Antibody substitutions against a Haloarculaceae DUF7344 protein

A lone tryptophan, set in a helix just after an acidic loop, marked the site on this target, a DUF7344 domain-containing protein from Haloarculaceae. The binder was an antibody Fv, numbered sequentially along each chain. Structures and the effects of substitutions came from computational prediction, not measurement.

Target sequence: MDNTESVQDAATEIESRLSALLHALRALRRRRVVRLLDSSLSEDVVSTRWLARQVAGTENETAPVHATSKQYKNVYNALSQTHLPTLSNANIIVYDPQRQEVRSGPALRLAVLLLDITEPTIEVFYT

Starting antibody: VH: EVQLQQSGAELVKPGASVKLSCTASGFTDTDYSMHWVKQRPEKGLEWIGRISMDNGDAKYDPKFQDKATITADTSSNTAYLQLSSLTSEDTAVYYCAGIHPSQGNYWGQGTTLTVSS VL: DIQMTQSPASLSASVGETVTITCRASGNIYFQLAWYQQKQGKSPQLLVYNADKLADGVPSRFSGSGSGTQYSLKINSLQPEDFGSYYCQHTLEPPSTFGGGTKLEIK

Folding the sequences together gives this model.
């Protein structure tokens, strides 16, 4: 049996986590990072450089190695300055800005599940 | 076709040090890590530590922190495991494993270390 | 540090049976768990990563499941080549400790 304060604290925590999750998933580049980490076999870290190559390739419909230097640098700067910090604040990833390393965070699978539910649902609803 | 080749078997005396090596071929870049794992007879797998082939950062299990040193030469795709102050408890097979986010998880053939007086 | 408790330590089964091996983590590992197979005299091989994803080339009779602190590897319709040792490993953060292993033997 929980007291009223304990129940209210739990509900507020859930609302706060949901808000952070939804905010983090608003940008296409952040959703792509989530998908890349979900499919990664890394037991440890991946580099921001690797993520930027993958995202730049996808955005420009080319293999990661064929993305131009400008395409890569644009993505790298956006990831390091904005997107990786945003994902880290939502606990979706663990980001080390000094080493430019990223690993899966506690909420990664939660983010993936949300995308797996909502993306197909949106497709069905509007088509 | 990623392959990891480990150095040959070692027979060493107690108190000595040994340096084992693991060379990777077939990875397309250095965005991978090299892990070292110990397996004693009748025991399971024990994670020792790993090194990033991208930036040389090493992490260890605390119980191996005073025993093991992991280094790398990224230009040759080679990682090293140095074991110091050897005792009979260090007799084991030592595996390396290379872990790349898109190419996969690959293991070397193992190196047998025997510490005997 | 996260400790992994794997059970059973040994298991006897016949070809065609279905078996389940379990691992319990001492804390939440958020689906960050791998399963390995090691045949006698050979190096370990990855079967499952991120709790429920099959590595390339692994037969679909293998499946991983679980959440939080409880995870399982299921092997449907055992084949002769499936006998050997199995290990779980958490991949949350260093040290990435292994479970104690399960030796799967033919009955």
């Amino acid at each position: 049996m929980d007291n009223t304060e304990s129940v209210q604290d739990a509900a507020t925590e859930i609302e706060s986590r949901l808000s952070a999750l939804l905010h983090a998933l608003r940008a296409l580049r952040r959703r792509r990072v989530v998908r890349l980490l979900d499919s990664s076999l890394s037991e440890d870290v991946v580099s921001t450089r690797w993520l930027a190559r993958q995202v730049a390739g996808t955005e420009n419909e080319t293999a990661p190695v064929h993305a131009t230097s400008k395409q890569y640098k644009n993505v790298y700067n956006a990831l390091s300055q904005t997107h990786l910090p945003t994902l880290s604040n939502a606990n979706i990833i663990v980001y080390d800005p000094q080493r430019q390393e990223v690993r899966s965070g506690p909420a990664l699978r939660l983010a993936v599940l949300l995308l797996d539910i909502t993306e197909p649902t949106i497709e069905v609803f509007y088509t | 076709e990623v392959q990891l080749q480990q150095s040959g078997a070692e027979l060493v005396k107690p108190g000595a040090s040994v340096k084992l090596s693991c060379t990777a071929s077939g990875f397309t870049d250095t965005d991978y890590s090299m892990h070292w794992v110990k397996q004693r007879p009748e025991k399971g797998l024990e994670w020792i530590g790993r090194i990033s082939m991208d930036n040389g950062d090493a992490k260890y299990d605390p119980k191996f922190q005073d025993k093991a040193t992991i280094t790398a030469d990224t230009s040759s795709n080679t990682a090293y495991l140095q074991l110091s102050s050897l005792t009979s408890e260090d007799t084991a097979v030592y595996y390396c494993a290379g872990i790349h986010p898109s190419q996969g998880n690959y293991w070397g053939q193992g190196t047998t270390l025997t510490v005997s007086s | 540090d996260i400790q992994m408790t794997q059970s059973p330590a040994s298991l006897s089964a016949s070809v065609g049976e279905t078996v389940t091996i379990t691992c319990r983590a001492s804390g939440n590992i958020y689906f960050q768990l791998a399963w390995y197979q090691q045949k006698q005299g050979k190096s370990p091989q990855l079967l499952v990563y991120n709790a429920d994803k099959l590595a390339d080339g692994v037969p679909s009779r293998f499946s991983g499941s679980g959440s939080g602190t409880q995870y399982s590897l299921k092997i449907n319709s055992l084949q002769p080549e499936d006998f050997g040792s199995y290990y779980c490993q958490h991949t949350l953060e260093p040290p990435s400790t292994f479970g104690g292993g399960t030796k799967l033997e033919i009955k």

At the start, the heavy chain lay against target Trp50 and paired acidic side chains with target Arg49 and Arg53. Both chains met the loop containing target Glu43 and Asp44, and the light chain reached target Pro106 and Arg109. Each candidate was compared with the parent, the best design up to that point.

1. Heavy-chain H35N sharply reduced predicted binding. Heavy-chain His35, in CDR-H1, had made no consistent contact with the target, yet with asparagine there the complex could not be modelled reliably. The contacts did not explain this, though the histidine may have supported neighboring loops. The parent was kept.

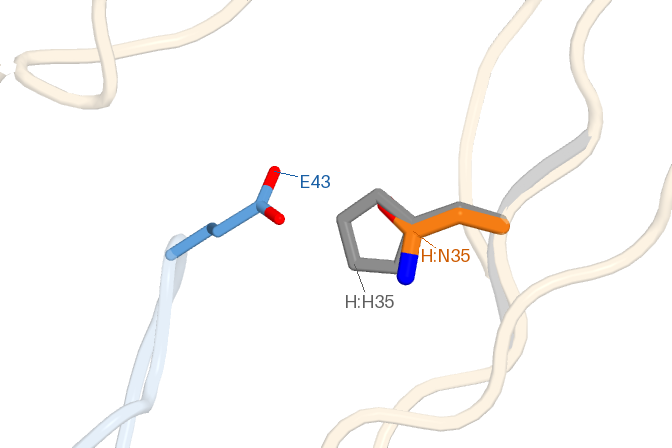
Heavy-chain H35N overlaid on the parent complex near target Glu43, with the old side chain gray, the new one orange and target residues blue. Here and below, any dashes link polar atoms that lie close in one sampled model; a bond that most other predictions lack is treated as absent in the text.

2. With light-chain L92F, predicted affinity rose. The CDR-L3 leucine had only grazed target Arg103, whereas the phenylalanine hydrogen-bonded to it through its backbone. Heavy-chain Ser33 also gained a hydrogen bond to target Asp44. Since the ring could not make that backbone bond itself, it probably helped by positioning the loop. This candidate became the parent.

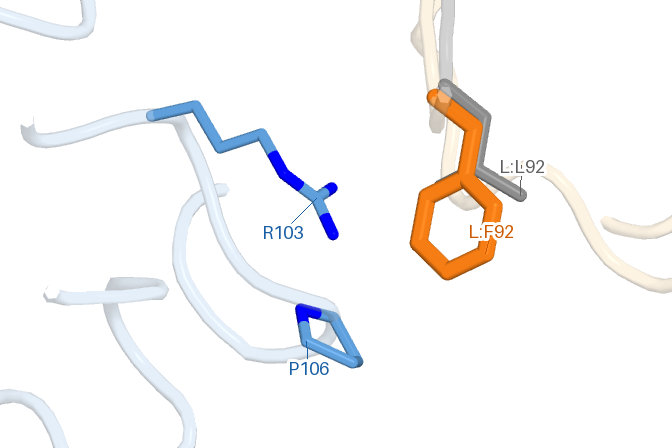
Light-chain L92F beside target Arg103 and Pro106.

3. Light-chain F92A caused a large fall in predicted affinity. The alanine lost the bond to target Arg103, and the antibody shifted on the target. Heavy-chain Ser33 and His35 lost contact with target Asp44, as did heavy-chain Asn55 with target Glu101. Alanine offered the same backbone groups, so side-chain bulk seemed to hold this arrangement together. Phenylalanine stayed.

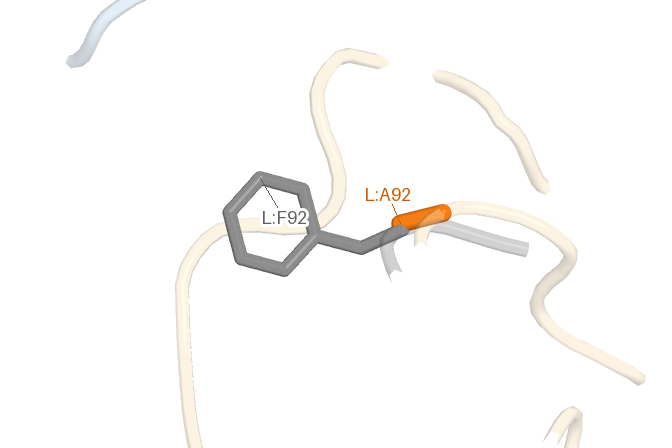
Light-chain F92A, with the parent overlaid on the new complex and no target residue near enough to draw.

4. Heavy-chain S33Y improved predicted binding. The CDR-H1 serine had hydrogen-bonded to target Asp44; the tyrosine instead packed against target Val45, Val46 and Glu101 and hydrogen-bonded to that glutamate. A ring with a polar tip plausibly suited this mix of nonpolar and acidic surface. Heavy-chain Arg50 also gained packing on target Val45, although heavy-chain Asp31 and Asn55 lost hydrogen bonds. The substitution was carried forward.

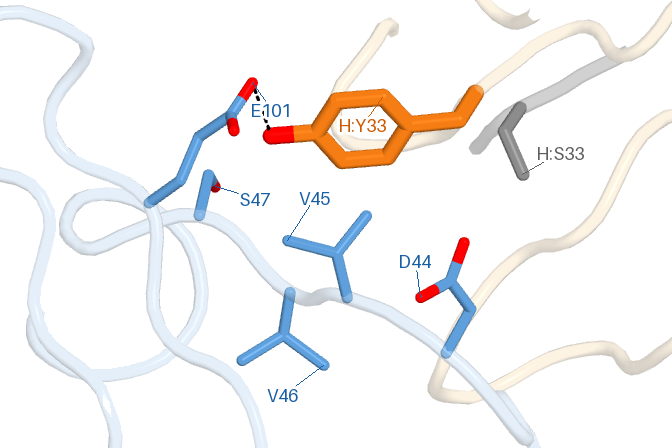
Heavy-chain S33Y among target Asp44, Val45, Val46, Ser47 and Glu101.

5. Predicted binding was essentially unchanged by heavy-chain D57E. The CDR-H2 aspartate had rested against target Arg99, while the longer glutamate only brushed target Gln98 and Arg99. Heavy-chain Lys59 lost its packing on that arginine too, suggesting that these contacts contributed little. The parent stood.

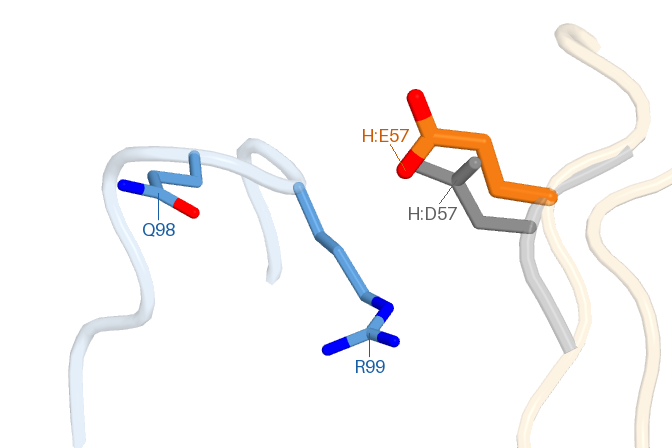
Heavy-chain D57E near target Gln98 and Arg99.

6. For heavy-chain Y33V, predicted affinity fell steeply. The tyrosine had covered target Val45 and Val46 and bonded to target Glu101; valine yielded no dependable model of the complex. Lost size was unlikely to be the whole reason, because the smaller serine had been tolerated. Valine's branching near the backbone, or its lack of a hydroxyl, may have mattered. Tyrosine was retained.

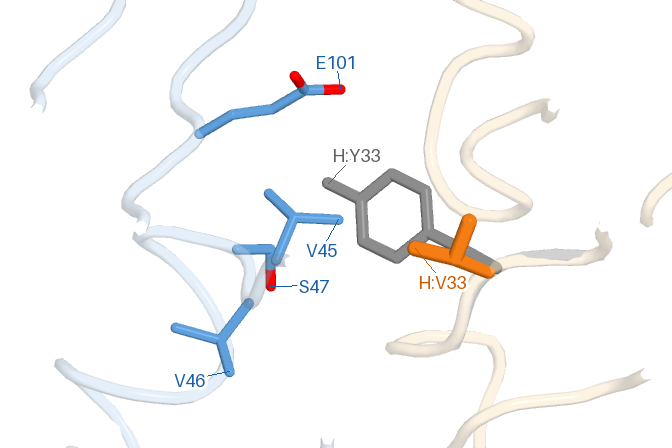
Heavy-chain Y33V overlaid on the parent complex beside target Val45, Val46, Ser47 and Glu101.

7. Heavy-chain Y33T, combined with light-chain N50E and T91S, greatly reduced predicted binding. In the parent, the tyrosine had packed on the target valines, light-chain Asn50 had bonded through its backbone to target Arg109, and light-chain Thr91 had packed on target Glu43 and bonded to its backbone. The candidate could not be docked with confidence. Threonine shares valine's branching, but no single substitution could be blamed, and none was kept.

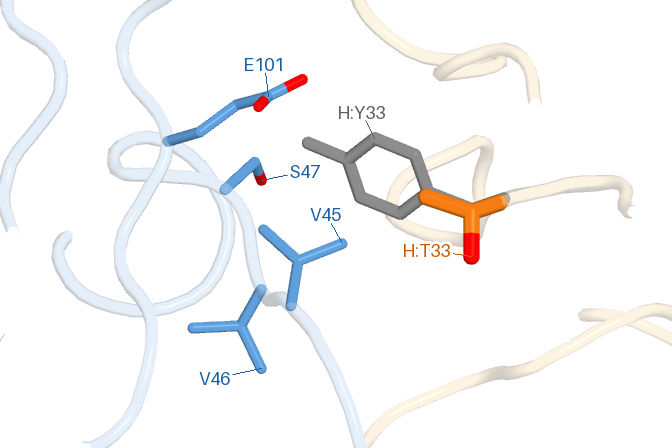
Heavy-chain Y33T overlaid on the parent complex beside target Val45, Val46, Ser47 and Glu101.

8. Heavy-chain K59Y left predicted affinity about level. The CDR-H2 lysine had packed on target Arg99 despite their shared positive charge. Tyrosine kept the packing and removed the like-charge pairing, which evidently had cost little. The parent remained in place.

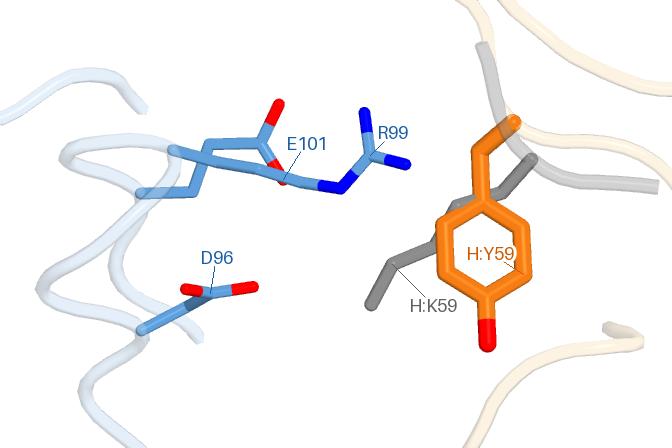
Heavy-chain K59Y near target Asp96, Arg99 and Glu101.

9. Heavy-chain S102G made little difference to predicted binding. The CDR-H3 serine had hydrogen-bonded to target Trp50, whereas glycine made only glancing contact with target Leu41 and Trp50. That bond appeared dispensable, but removing it brought no benefit, so serine stayed.

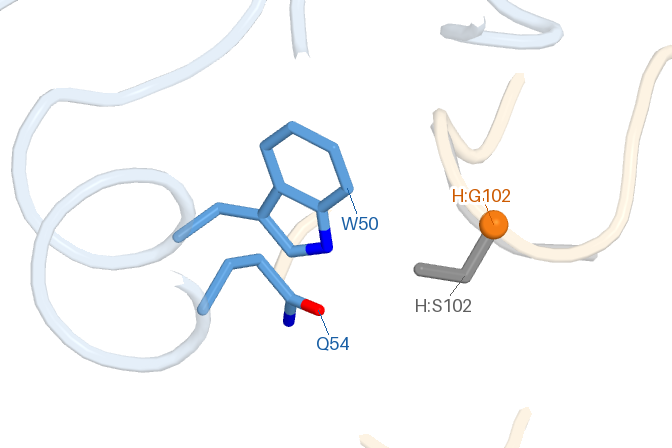
Heavy-chain S102G near target Trp50 and Gln54.

10. Predicted affinity rose with light-chain Y49K, E93N and S96R together. All the original side chains had been at the margin of contact. Light-chain Lys49, in the framework, now bonded to the backbone of target Ser40 and packed on target Leu41 and Glu43. In CDR-L3, light-chain Asn93 hydrogen-bonded to target Arg103, and light-chain Arg96 formed salt bridges with target Glu43 and Asp44. Added positive charge plausibly suited the acidic loop, though the individual contributions were not separated. Heavy-chain Tyr33 lost its hydrogen bond to target Glu101, hinting that its packing mattered more. All these substitutions entered the parent.

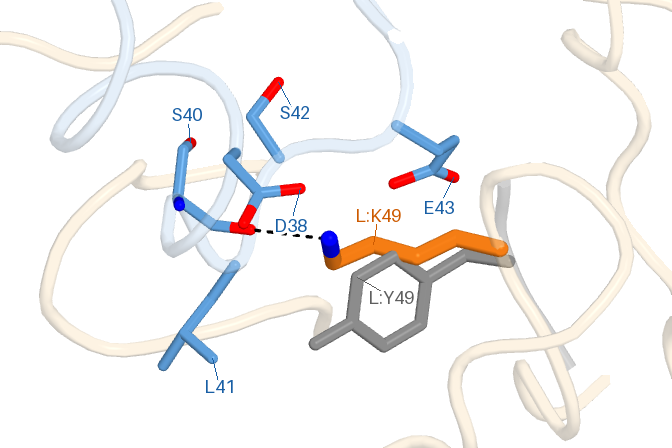
Light-chain Y49K beside target Asp38, Ser40, Leu41, Ser42 and Glu43.

11. Heavy-chain D54Q with light-chain Y30I and P94Q reduced predicted binding. In CDR-H2, the neutral glutamine still packed on target Arg49 but lacked the aspartate's salt bridge. Light-chain Ile30 kept the contact with target Pro106, and light-chain Gln94 grazed target Asp44 where the proline had grazed target Arg103. Heavy-chain Tyr33 also lost packing on target Val46. The missing salt bridge was a plausible cause, but it was not tested alone. The candidate was set aside.

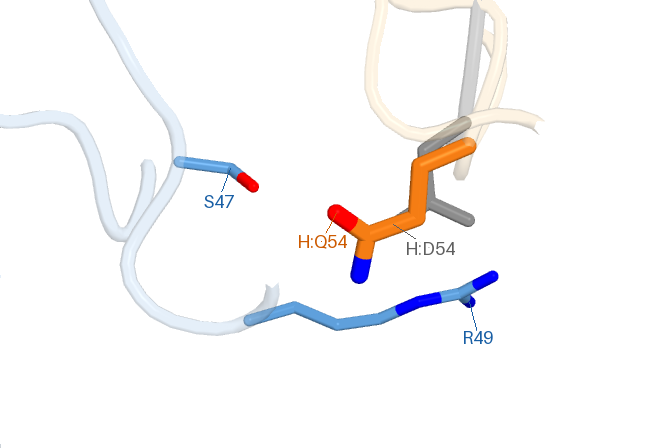
Heavy-chain D54Q near target Ser47 and Arg49.

12. After light-chain K49L, predicted binding held roughly steady. Leucine lost the lysine's bond to the backbone of target Ser40 but preserved packing on target Leu41 and Glu43, and light-chain Ala34 gained contact with that glutamate. Positive charge therefore seemed unnecessary at this position. The parent kept its lysine.

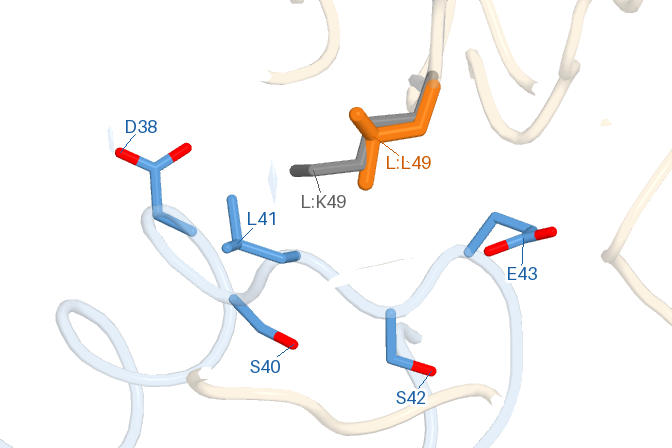
Light-chain K49L beside target Asp38, Ser40, Leu41, Ser42 and Glu43.

13. Heavy-chain P101W lowered predicted affinity substantially. The CDR-H3 proline had packed on target Val46 and Trp50 while forming a backbone-to-backbone hydrogen bond with target Leu41. Tryptophan lost that bond and lay against target Ser40, Trp50 and Gln54 in a shifted complex, where heavy-chain Tyr33 lost packing on target Val46 and Glu101. The large ring probably could not fit where the compact, rigid proline had. Proline was retained.

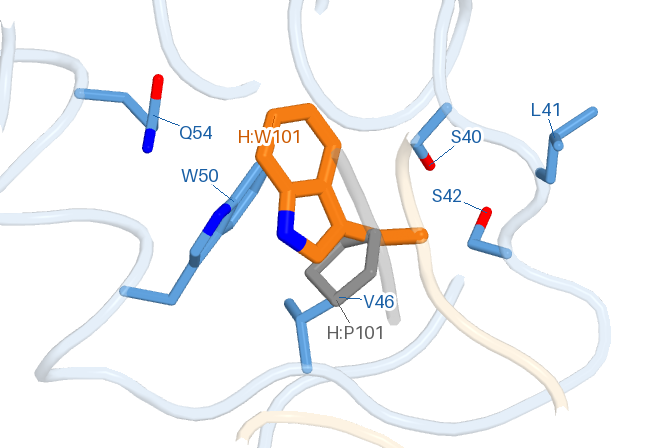
Heavy-chain P101W among target Ser40, Leu41, Ser42, Val46, Trp50 and Gln54.

14. Predicted affinity fell with light-chain Y30N, K49Y and N93E. Light-chain Asn30 kept packing on target Pro106 and added a bond to the backbone of target Gly105. The restored light-chain Tyr49 packed only on target Leu41, and the restored light-chain Glu93 lacked the asparagine's bond to target Arg103. Light-chain Arg96 was still present, so it could not sustain the parent's predicted binding against these combined substitutions, whose separate costs were unknown. The parent was kept.

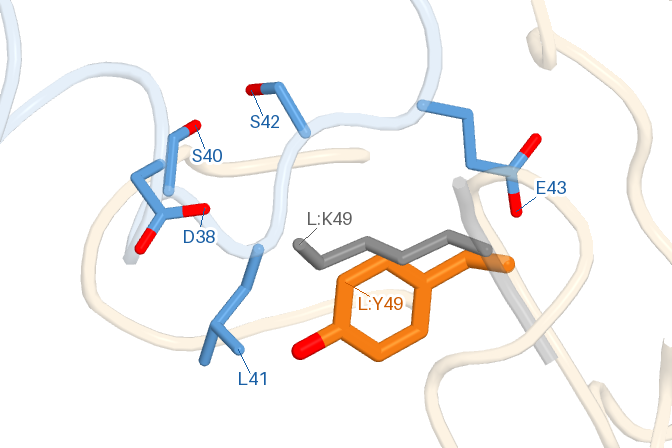
Light-chain K49Y beside target Asp38, Ser40, Leu41, Ser42 and Glu43.

The best design was candidate 10, carrying heavy-chain S33Y and light-chain Y49K, L92F, E93N and S96R. Its interface was confidently modelled, and its predicted binding was greatly improved over the start.

Final antibody: VH: EVQLQQSGAELVKPGASVKLSCTASGFTDTDYYMHWVKQRPEKGLEWIGRISMDNGDAKYDPKFQDKATITADTSSNTAYLQLSSLTSEDTAVYYCAGIHPSQGNYWGQGTTLTVSS VL: DIQMTQSPASLSASVGETVTITCRASGNIYFQLAWYQQKQGKSPQLLVKNADKLADGVPSRFSGSGSGTQYSLKINSLQPEDFGSYYCQHTFNPPRTFGGGTKLEIK

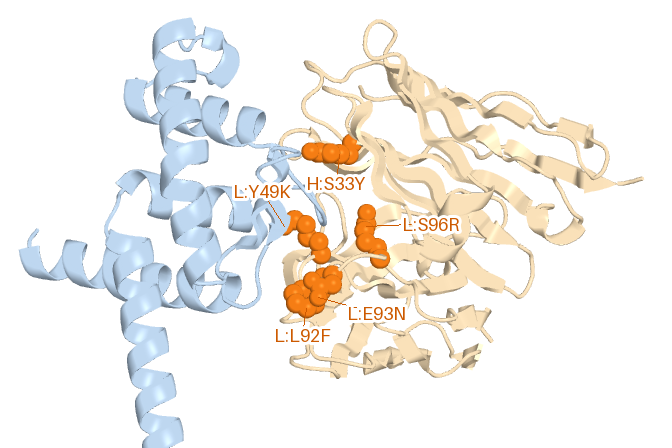
The final complex, with the target pale blue, the antibody pale orange and side chains that differ from the start as orange spheres.

The predictions favored tyrosine at heavy-chain 33 over target Val45 and Val46, compact proline at heavy-chain 101 against target Trp50, a bulky aromatic at light-chain 92 near target Arg103 and Pro106, and histidine at heavy-chain 35. Around target Glu43 and Asp44, they favored a combination of arginine at light-chain 96 and lysine or leucine at light-chain 49, with light-chain Asn93 facing target Arg103. Support for these, and for keeping heavy-chain Asp54 opposite target Arg49, came largely from grouped substitutions. Heavy-chain 57, 59 and 102 tolerated the replacements tried. The predictions argued against asparagine at heavy-chain 35, valine and possibly threonine at heavy-chain 33, tryptophan at heavy-chain 101, and shrinking light-chain 92 to alanine.